# Tuning a minibinder against chemosensory protein 20

How does a small protein grip a surface that is largely polar? The site on chemosensory protein 20 from Nezara viridula mixes charged and hydrogen-bonding side chains with a few hydrophobic ones. Water competes for the polar groups, so a binder must replace the interactions it displaces while fitting the surface closely.

Target sequence: MKFASALVVLAAFAAADAQSSFKLDGHEIQQVLADDNLYHQYFNCVMDKGKCTPDGQDLKDHIPDHLNGGCANCTPERKERAKTLVRFMVTKKNHDFEEFEKKYDPKHMMRKQYGQ

Starting minibinder, 69 residues: NIKELEEDIKFIKEITRLLSLLLKIINKFEKAKEEGDEDYDEDENKDQKEFLTESIIEQIIKAIEKKNQ

Predicted structure:
């Protein structure tokens, strides 16, 4: 009985840490954006120009959710990650964001939804 | 109760993570400025530093607001 309780507490700590949607493959999103090489690895994954890590693939797979209904079924954390990524790209990587829009979002819906 | 304690621990972990991240980002940009990289653009670095630090601060504020609800 006592050992089962300790295992539940330990599992809760691990689960809480694993639930963060603000990370990409163990990196904080701000670390990824501050590192031009990491940024380009994810951008190239999304643009079908490079390999996708598991979280890179997850970003790519959720693009339609943001385009169709503003990611209404997404967690608040996933929405905040998308907002941070879009705001960064619009302000600091605008050429890359325009390429993304040509491929995925020609009506600029993510720019309108998250760019503010 | 145990549920309330779990929520407090989760909140402390989140704030600690965000503060540590904030320091890492600040130190990264301070190191780049100090080293004087030949491609260093002081205005570009300042803009990126401000964007990223403000993003982290927004997350801290939201975590505090969520905790107070």

All structures and binding effects here are computed estimates that experiments would have to confirm. Each variant is made from the running best and compared with it.

## R17K

Can lysine stand in for arginine in the binder's first helix?

Result: This variant is a poorer predicted binder. Binder Arg17 forms a salt bridge with target Glu28, whereas the lysine version cannot be placed reliably on the target. Both are positive, so arginine's reach and broad hydrogen-bonding tip may matter. The starting design stays.

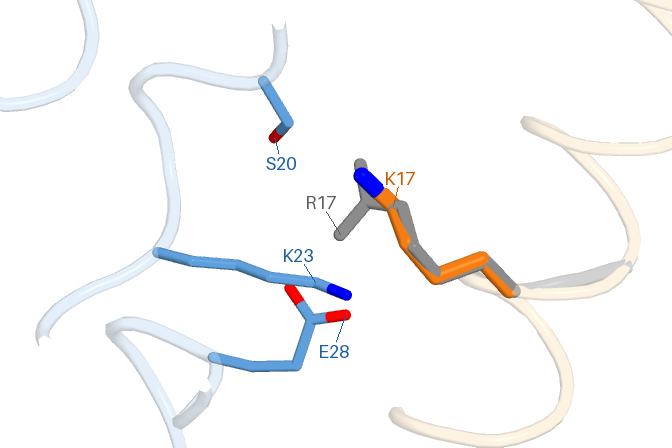
R17K overlaid on the earlier pose near target Ser20, Lys23 and Glu28, with the old side chain gray, the new one orange and target residues blue. In every panel, a dashed line is a polar contact in that particular model; only those that persist from model to model count as bonds in the text.

## R17E/L21Q

What if the first helix trades an arginine for an acid and a leucine for an amide?

Result: The pair gives a poorer predicted binder and is dropped. No dependable pose emerges. Glutamate could repel target Glu28, while glutamine replaces binder Leu21, which rests against target Glu28, Gln30 and Gln31. Either mutation could be responsible.

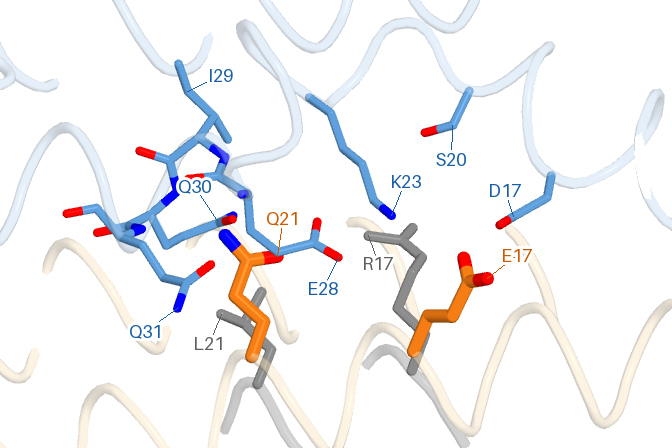
R17E/L21Q overlaid on the earlier pose, with target residues including Glu28, Gln30 and Gln31.

## R17E/I56Y

How does the same charge reversal fare alongside a tyrosine in the second helix?

Result: Again the variant is a poorer predicted binder, and its placement is uncertain. Besides removing the positive partner of target Glu28, it puts a bulky ring where binder Ile56 meets target Gln30. Crowding is possible, but the effects cannot be separated. Neither mutation is kept.

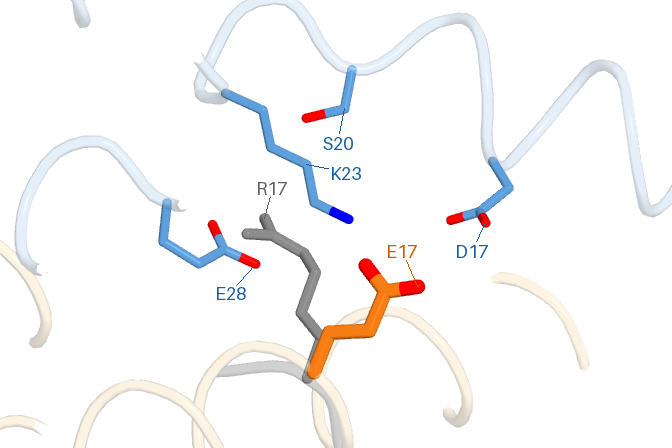
R17E overlaid on the earlier pose near target Asp17, Ser20, Lys23 and Glu28.

## S55N

What happens when a serine in the second helix becomes asparagine?

Result: S55N is a better predicted binder and becomes the running best. Both side chains hydrogen-bond to target Gln30, but the pose shifts. Binder Lys28 gains a salt bridge to target Asp35, while binder Asp47 and Lys62 lose theirs to target Lys92 and Glu80, respectively. The longer amide, able to donate and accept hydrogen bonds, may allow a more favorable seating.

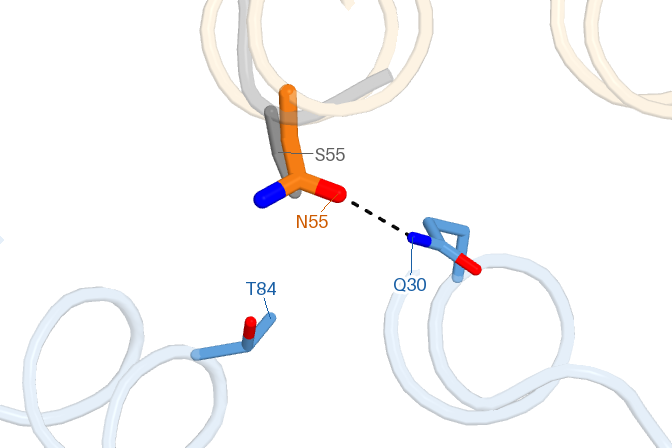
S55N beside target Gln30 and Thr84.

## T53I

Does it matter whether position 53, in the second helix, carries a hydroxyl?

Result: The variant is a comparable predicted binder, so the running best stands. Neither threonine nor isoleucine keeps a steady contact with the target, which probably leaves the extra hydrophobic surface with nothing to cover.

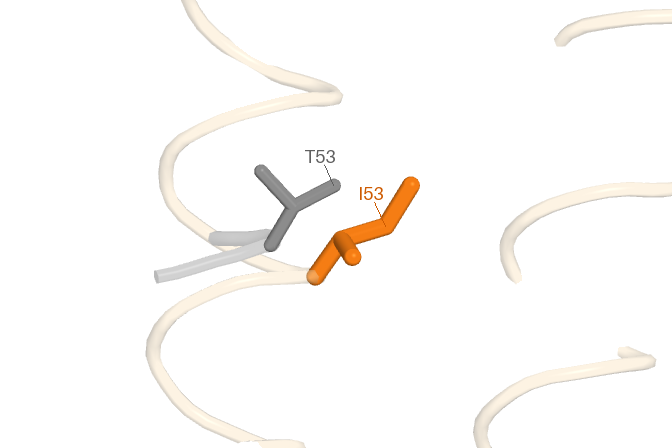
T53I, with no target residue close enough to be drawn.

## K10Q/R17K

What follows from combining glutamine at 10 with lysine at 17 in the first helix?

Result: This is a much poorer predicted binder, with no trustworthy pose, and is discarded. Binder Lys10 has no lasting target contact, but Arg17 is the partner of target Glu28. The running best has changed since R17K was tried alone, so the larger drop cannot simply be assigned to K10Q.

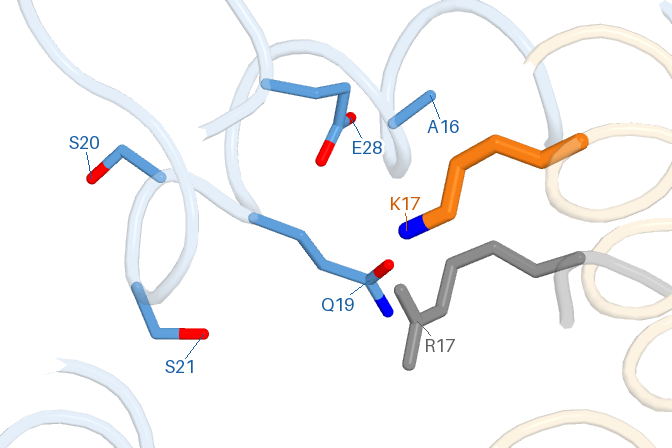
R17K with target Ala16, Gln19, Ser20, Ser21 and Glu28.

## I2L/E6L

What do two leucines near the start of the first helix do?

Result: Together they make a better predicted binder and are carried forward. The pose shifts, yet neither position touches the target consistently before or after, so contacts do not explain the gain. Leucine favors helices and might steady the binder, though neither mutation is tested alone.

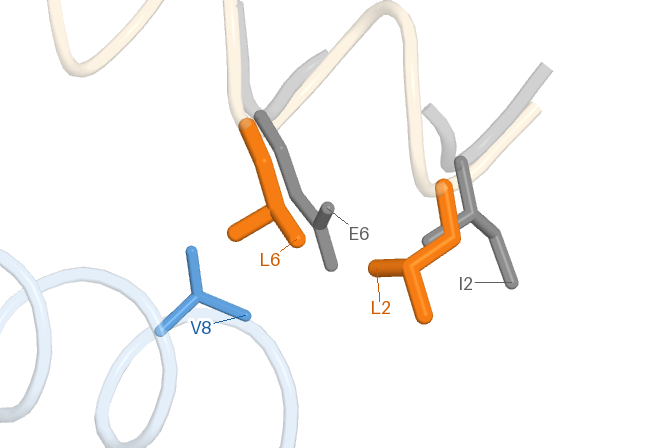
I2L/E6L near target Val8, with the old binder overlaid on the new pose.

## Q59E

How does the second helix respond when an amide becomes a similarly sized acid?

Result: Q59E is a much poorer predicted binder and is set aside. In the running best, binder Gln59 only grazes target Phe22 and Gln30; with glutamate, the complex has no reliable arrangement. Such light contact hardly explains the drop, although a new negative charge may be unwelcome on a face that also approaches target Glu80.

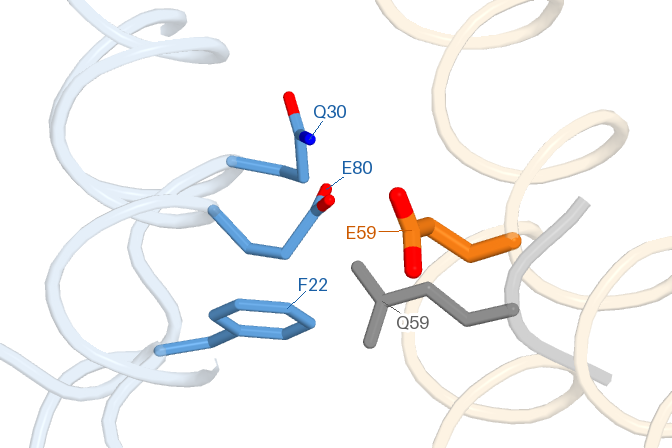
Q59E with target Phe22, Gln30 and Glu80.

## Q48I

What changes when glutamine 48 of the second helix becomes isoleucine?

Result: The variant is a much better predicted binder and takes over as the running best. Both residues lie against target Phe88 and Lys92. Isoleucine probably suits the aromatic ring and lysine's hydrocarbon stem better, with no amide to strip of water. Elsewhere, binder Lys62 regains its salt bridge to target Glu80, and binder Leu52 loses contact with target Phe88.

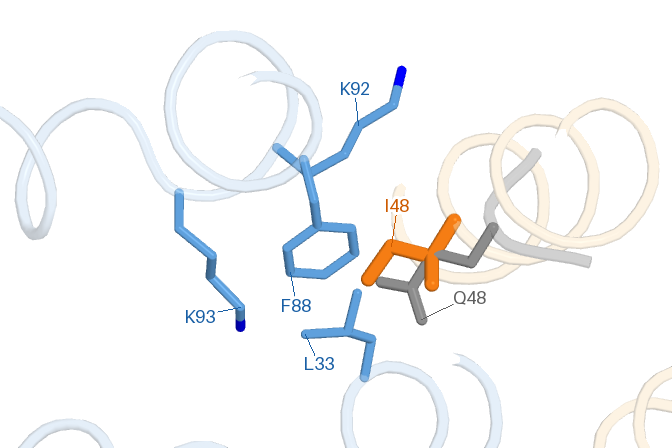
Q48I among target Leu33, Phe88, Lys92 and Lys93.

## L52I

One turn along that helix, does moving a side chain's branch point matter?

Result: L52I is an essentially unchanged predicted binder, and leucine stays. Either isomer fits against target Gln30, Leu33 and Ala34, suggesting some tolerance of shape here. Binder Gln59 also settles against target Phe22, without evident benefit.

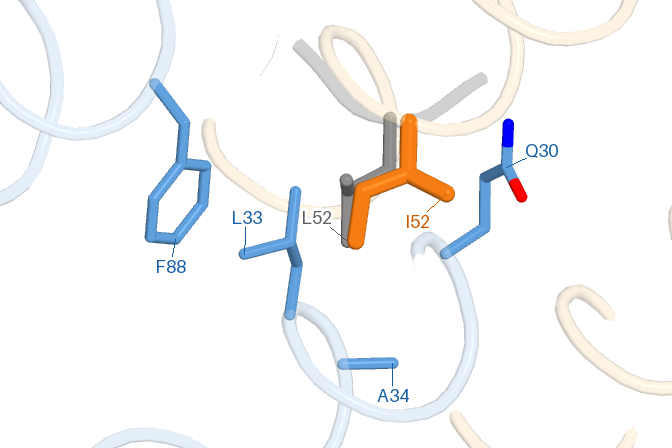
L52I among target Gln30, Leu33, Ala34 and Phe88.

## I25K/D47Y

What comes of adding a lysine to the first helix and a tyrosine to the second?

Result: A much poorer predicted binder emerges, with no convincing pose, and it is not kept. Binder Ile25 normally covers target Gln30 and Gln31, and binder Asp47 leans on target Lys92. Burying a charge at 25 could be costly, as could fitting a ring at 47, but the pair leaves the cause open.

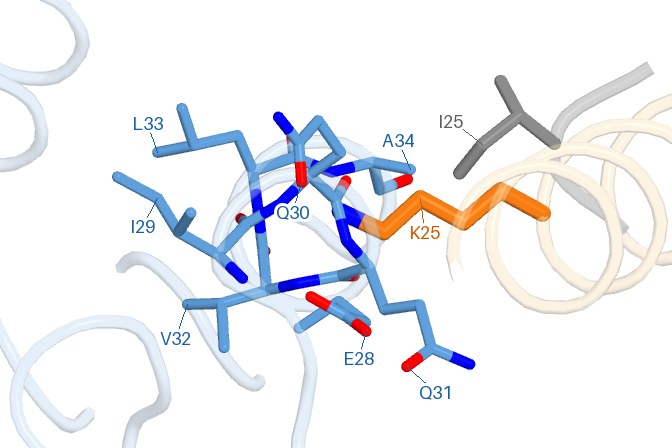
I25K overlaid on the earlier pose beside target residues Glu28 through Ala34.

## R17M

How does a long, uncharged side chain fare at position 17 of the first helix?

Result: Methionine yields a poorer predicted binder, so arginine remains. Binder Met17 touches target Ala15 instead of pairing with Glu28, and the bridge from binder Lys62 to target Glu80 also disappears. Taken with the lysine variant, this suggests that neither length nor charge alone replaces arginine.

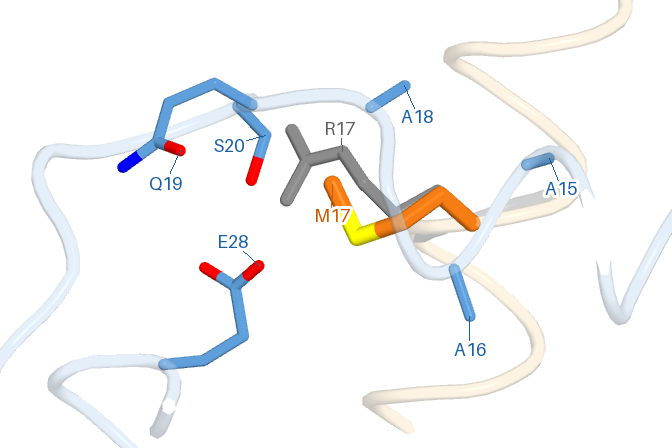
R17M near target residues including Ala15 and Glu28, with the old binder overlaid on the new pose.

## D47E

What does lengthening an acid in the second helix by one carbon do?

Result: D47E is neither a better nor a poorer predicted binder to any clear degree, and aspartate is retained. Glutamate keeps the packing against target Lys92 and adds a salt bridge to it. The attraction may merely offset the cost of restraining and partly dehydrating flexible, charged groups.

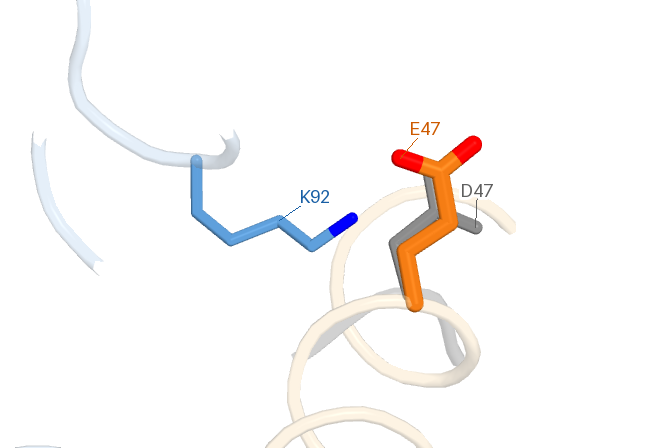
D47E beside target Lys92.

## I56D

What happens when aspartate replaces isoleucine 56 in the second helix?

Result: The outcome is a much poorer predicted binder, which is rejected. Binder Ile56 sits against target Gln30, while the aspartate variant finds no credible placement. A short, charged side chain probably loses that close fit and resists being shielded from water.

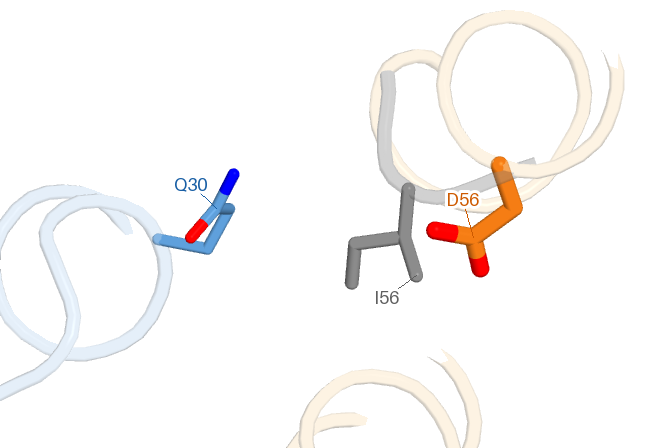
I56D overlaid on the earlier pose beside target Gln30.

## E44Y/I48M

How do tyrosine and methionine behave a turn apart in the second helix?

Result: They give a poorer predicted binder and are not adopted. Binder Tyr44 hydrogen-bonds to target Lys93 where Glu44 forms a salt bridge, and binder Met48 touches target Phe88 and Lys92 as isoleucine does. Binder Arg17 gains packing against target Glu28, but binder Lys28 loses both its packing and its bridge with target Asp35. Weaker charge pairing or methionine's flexibility could contribute; neither is isolated.

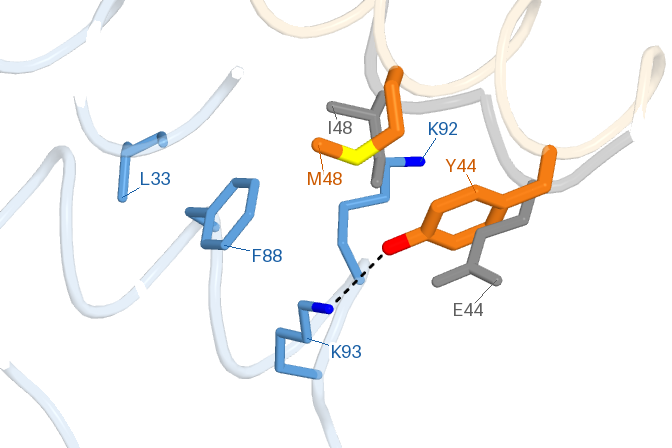
E44Y/I48M with target Leu33, Phe88, Lys92 and Lys93.

## K28H/F51S

What is the effect of histidine in the first helix together with serine in the second?

Result: This combination is a much poorer predicted binder, and the running best holds. Binder His28 still touches target Ala34 and Asp35, but trades lysine's salt bridge to Asp35 for a hydrogen bond to the Ala34 backbone. Binder Phe51 spans target Arg87, Phe88 and Lys92, whereas serine merely brushes Lys92.

Binder Asp47 gains a bridge to target Lys92, and binder Leu52 returns to target Phe88, without making up the difference. Losing the ring, the charge or both may account for the drop.

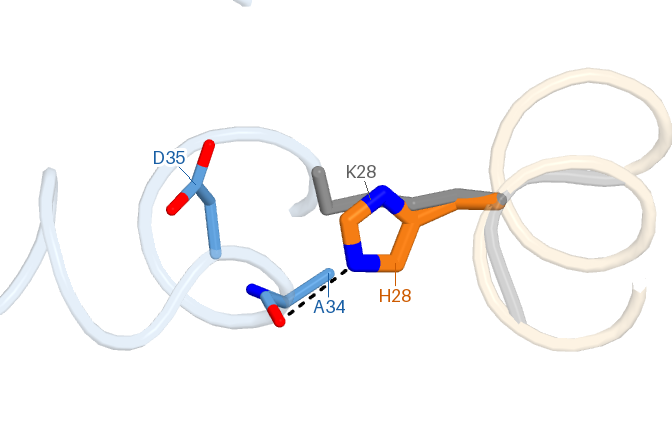
K28H beside target Ala34 and Asp35, with the old binder overlaid on the new pose.

## I56E

Does a longer acid behave differently from aspartate at position 56 of the second helix?

Result: I56E is also a much poorer predicted binder, with an unresolved pose, and isoleucine stays. Extra length does not substitute for isoleucine's contact with target Gln30. Both acids point to the same inference: this spot prefers a compact hydrophobic group to a negative charge.

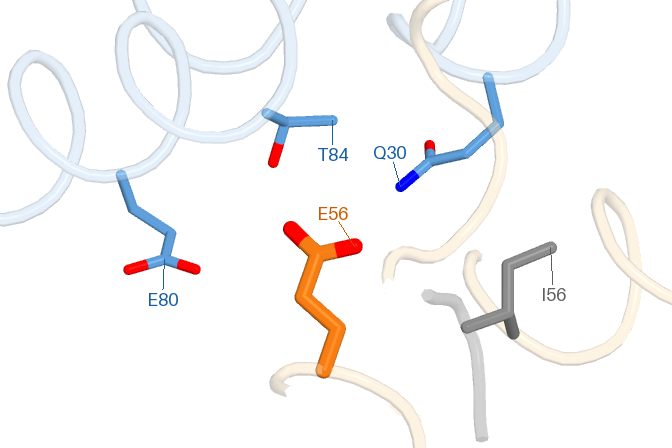
I56E overlaid on the earlier pose near target Gln30, Glu80 and Thr84.

## The overall best design

The best design carries I2L/E6L/Q48I/S55N. It is a much better predicted binder than the start, and its interface is modelled with confidence.

Final sequence: NLKELLEDIKFIKEITRLLSLLLKIINKFEKAKEEGDEDYDEDENKDIKEFLTENIIEQIIKAIEKKNQ

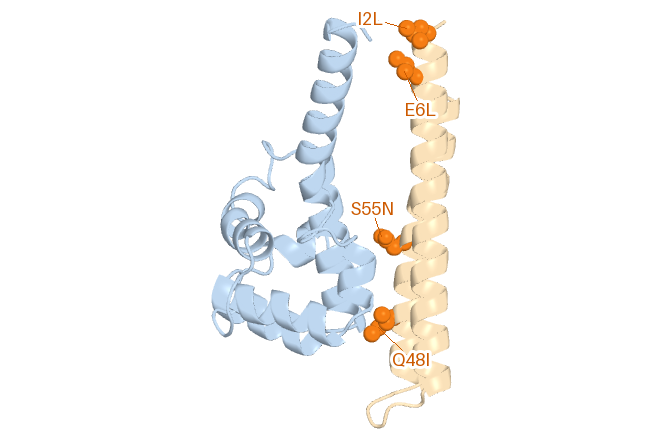
The final complex, with the target pale blue, the binder pale orange and side chains that differ from the start as orange spheres.

## What this target wants

The predictions favor hydrophobic packing, even against polar residues. Binder Ile48 and Phe51 cover target Phe88 and Lys92, while binder Leu21, Ile25, Phe29, Leu52 and Ile56 line the target stretch from Glu28 to Ala34. The clearest single-mutation support is for isoleucine at 48 and 56; position 52 accepts leucine or isoleucine.

Among polar groups, they favor binder Arg17 opposite target Glu28, and binder Asn55, which hydrogen-bonds to target Gln30 and Thr84 in the final model. Binder Lys28, Glu44 and Lys62 pair with target Asp35, Lys93 and Glu80, respectively, though none is tested alone. The leucines at binder positions 2 and 6 help as a pair, for reasons the contacts leave unclear.

The predictions argue against replacing binder Arg17 or placing acids at 56 or 59. Paired mutations also advise caution about polar residues at 21, 25 and 51. An added salt bridge, as at 47, need not improve predicted binding.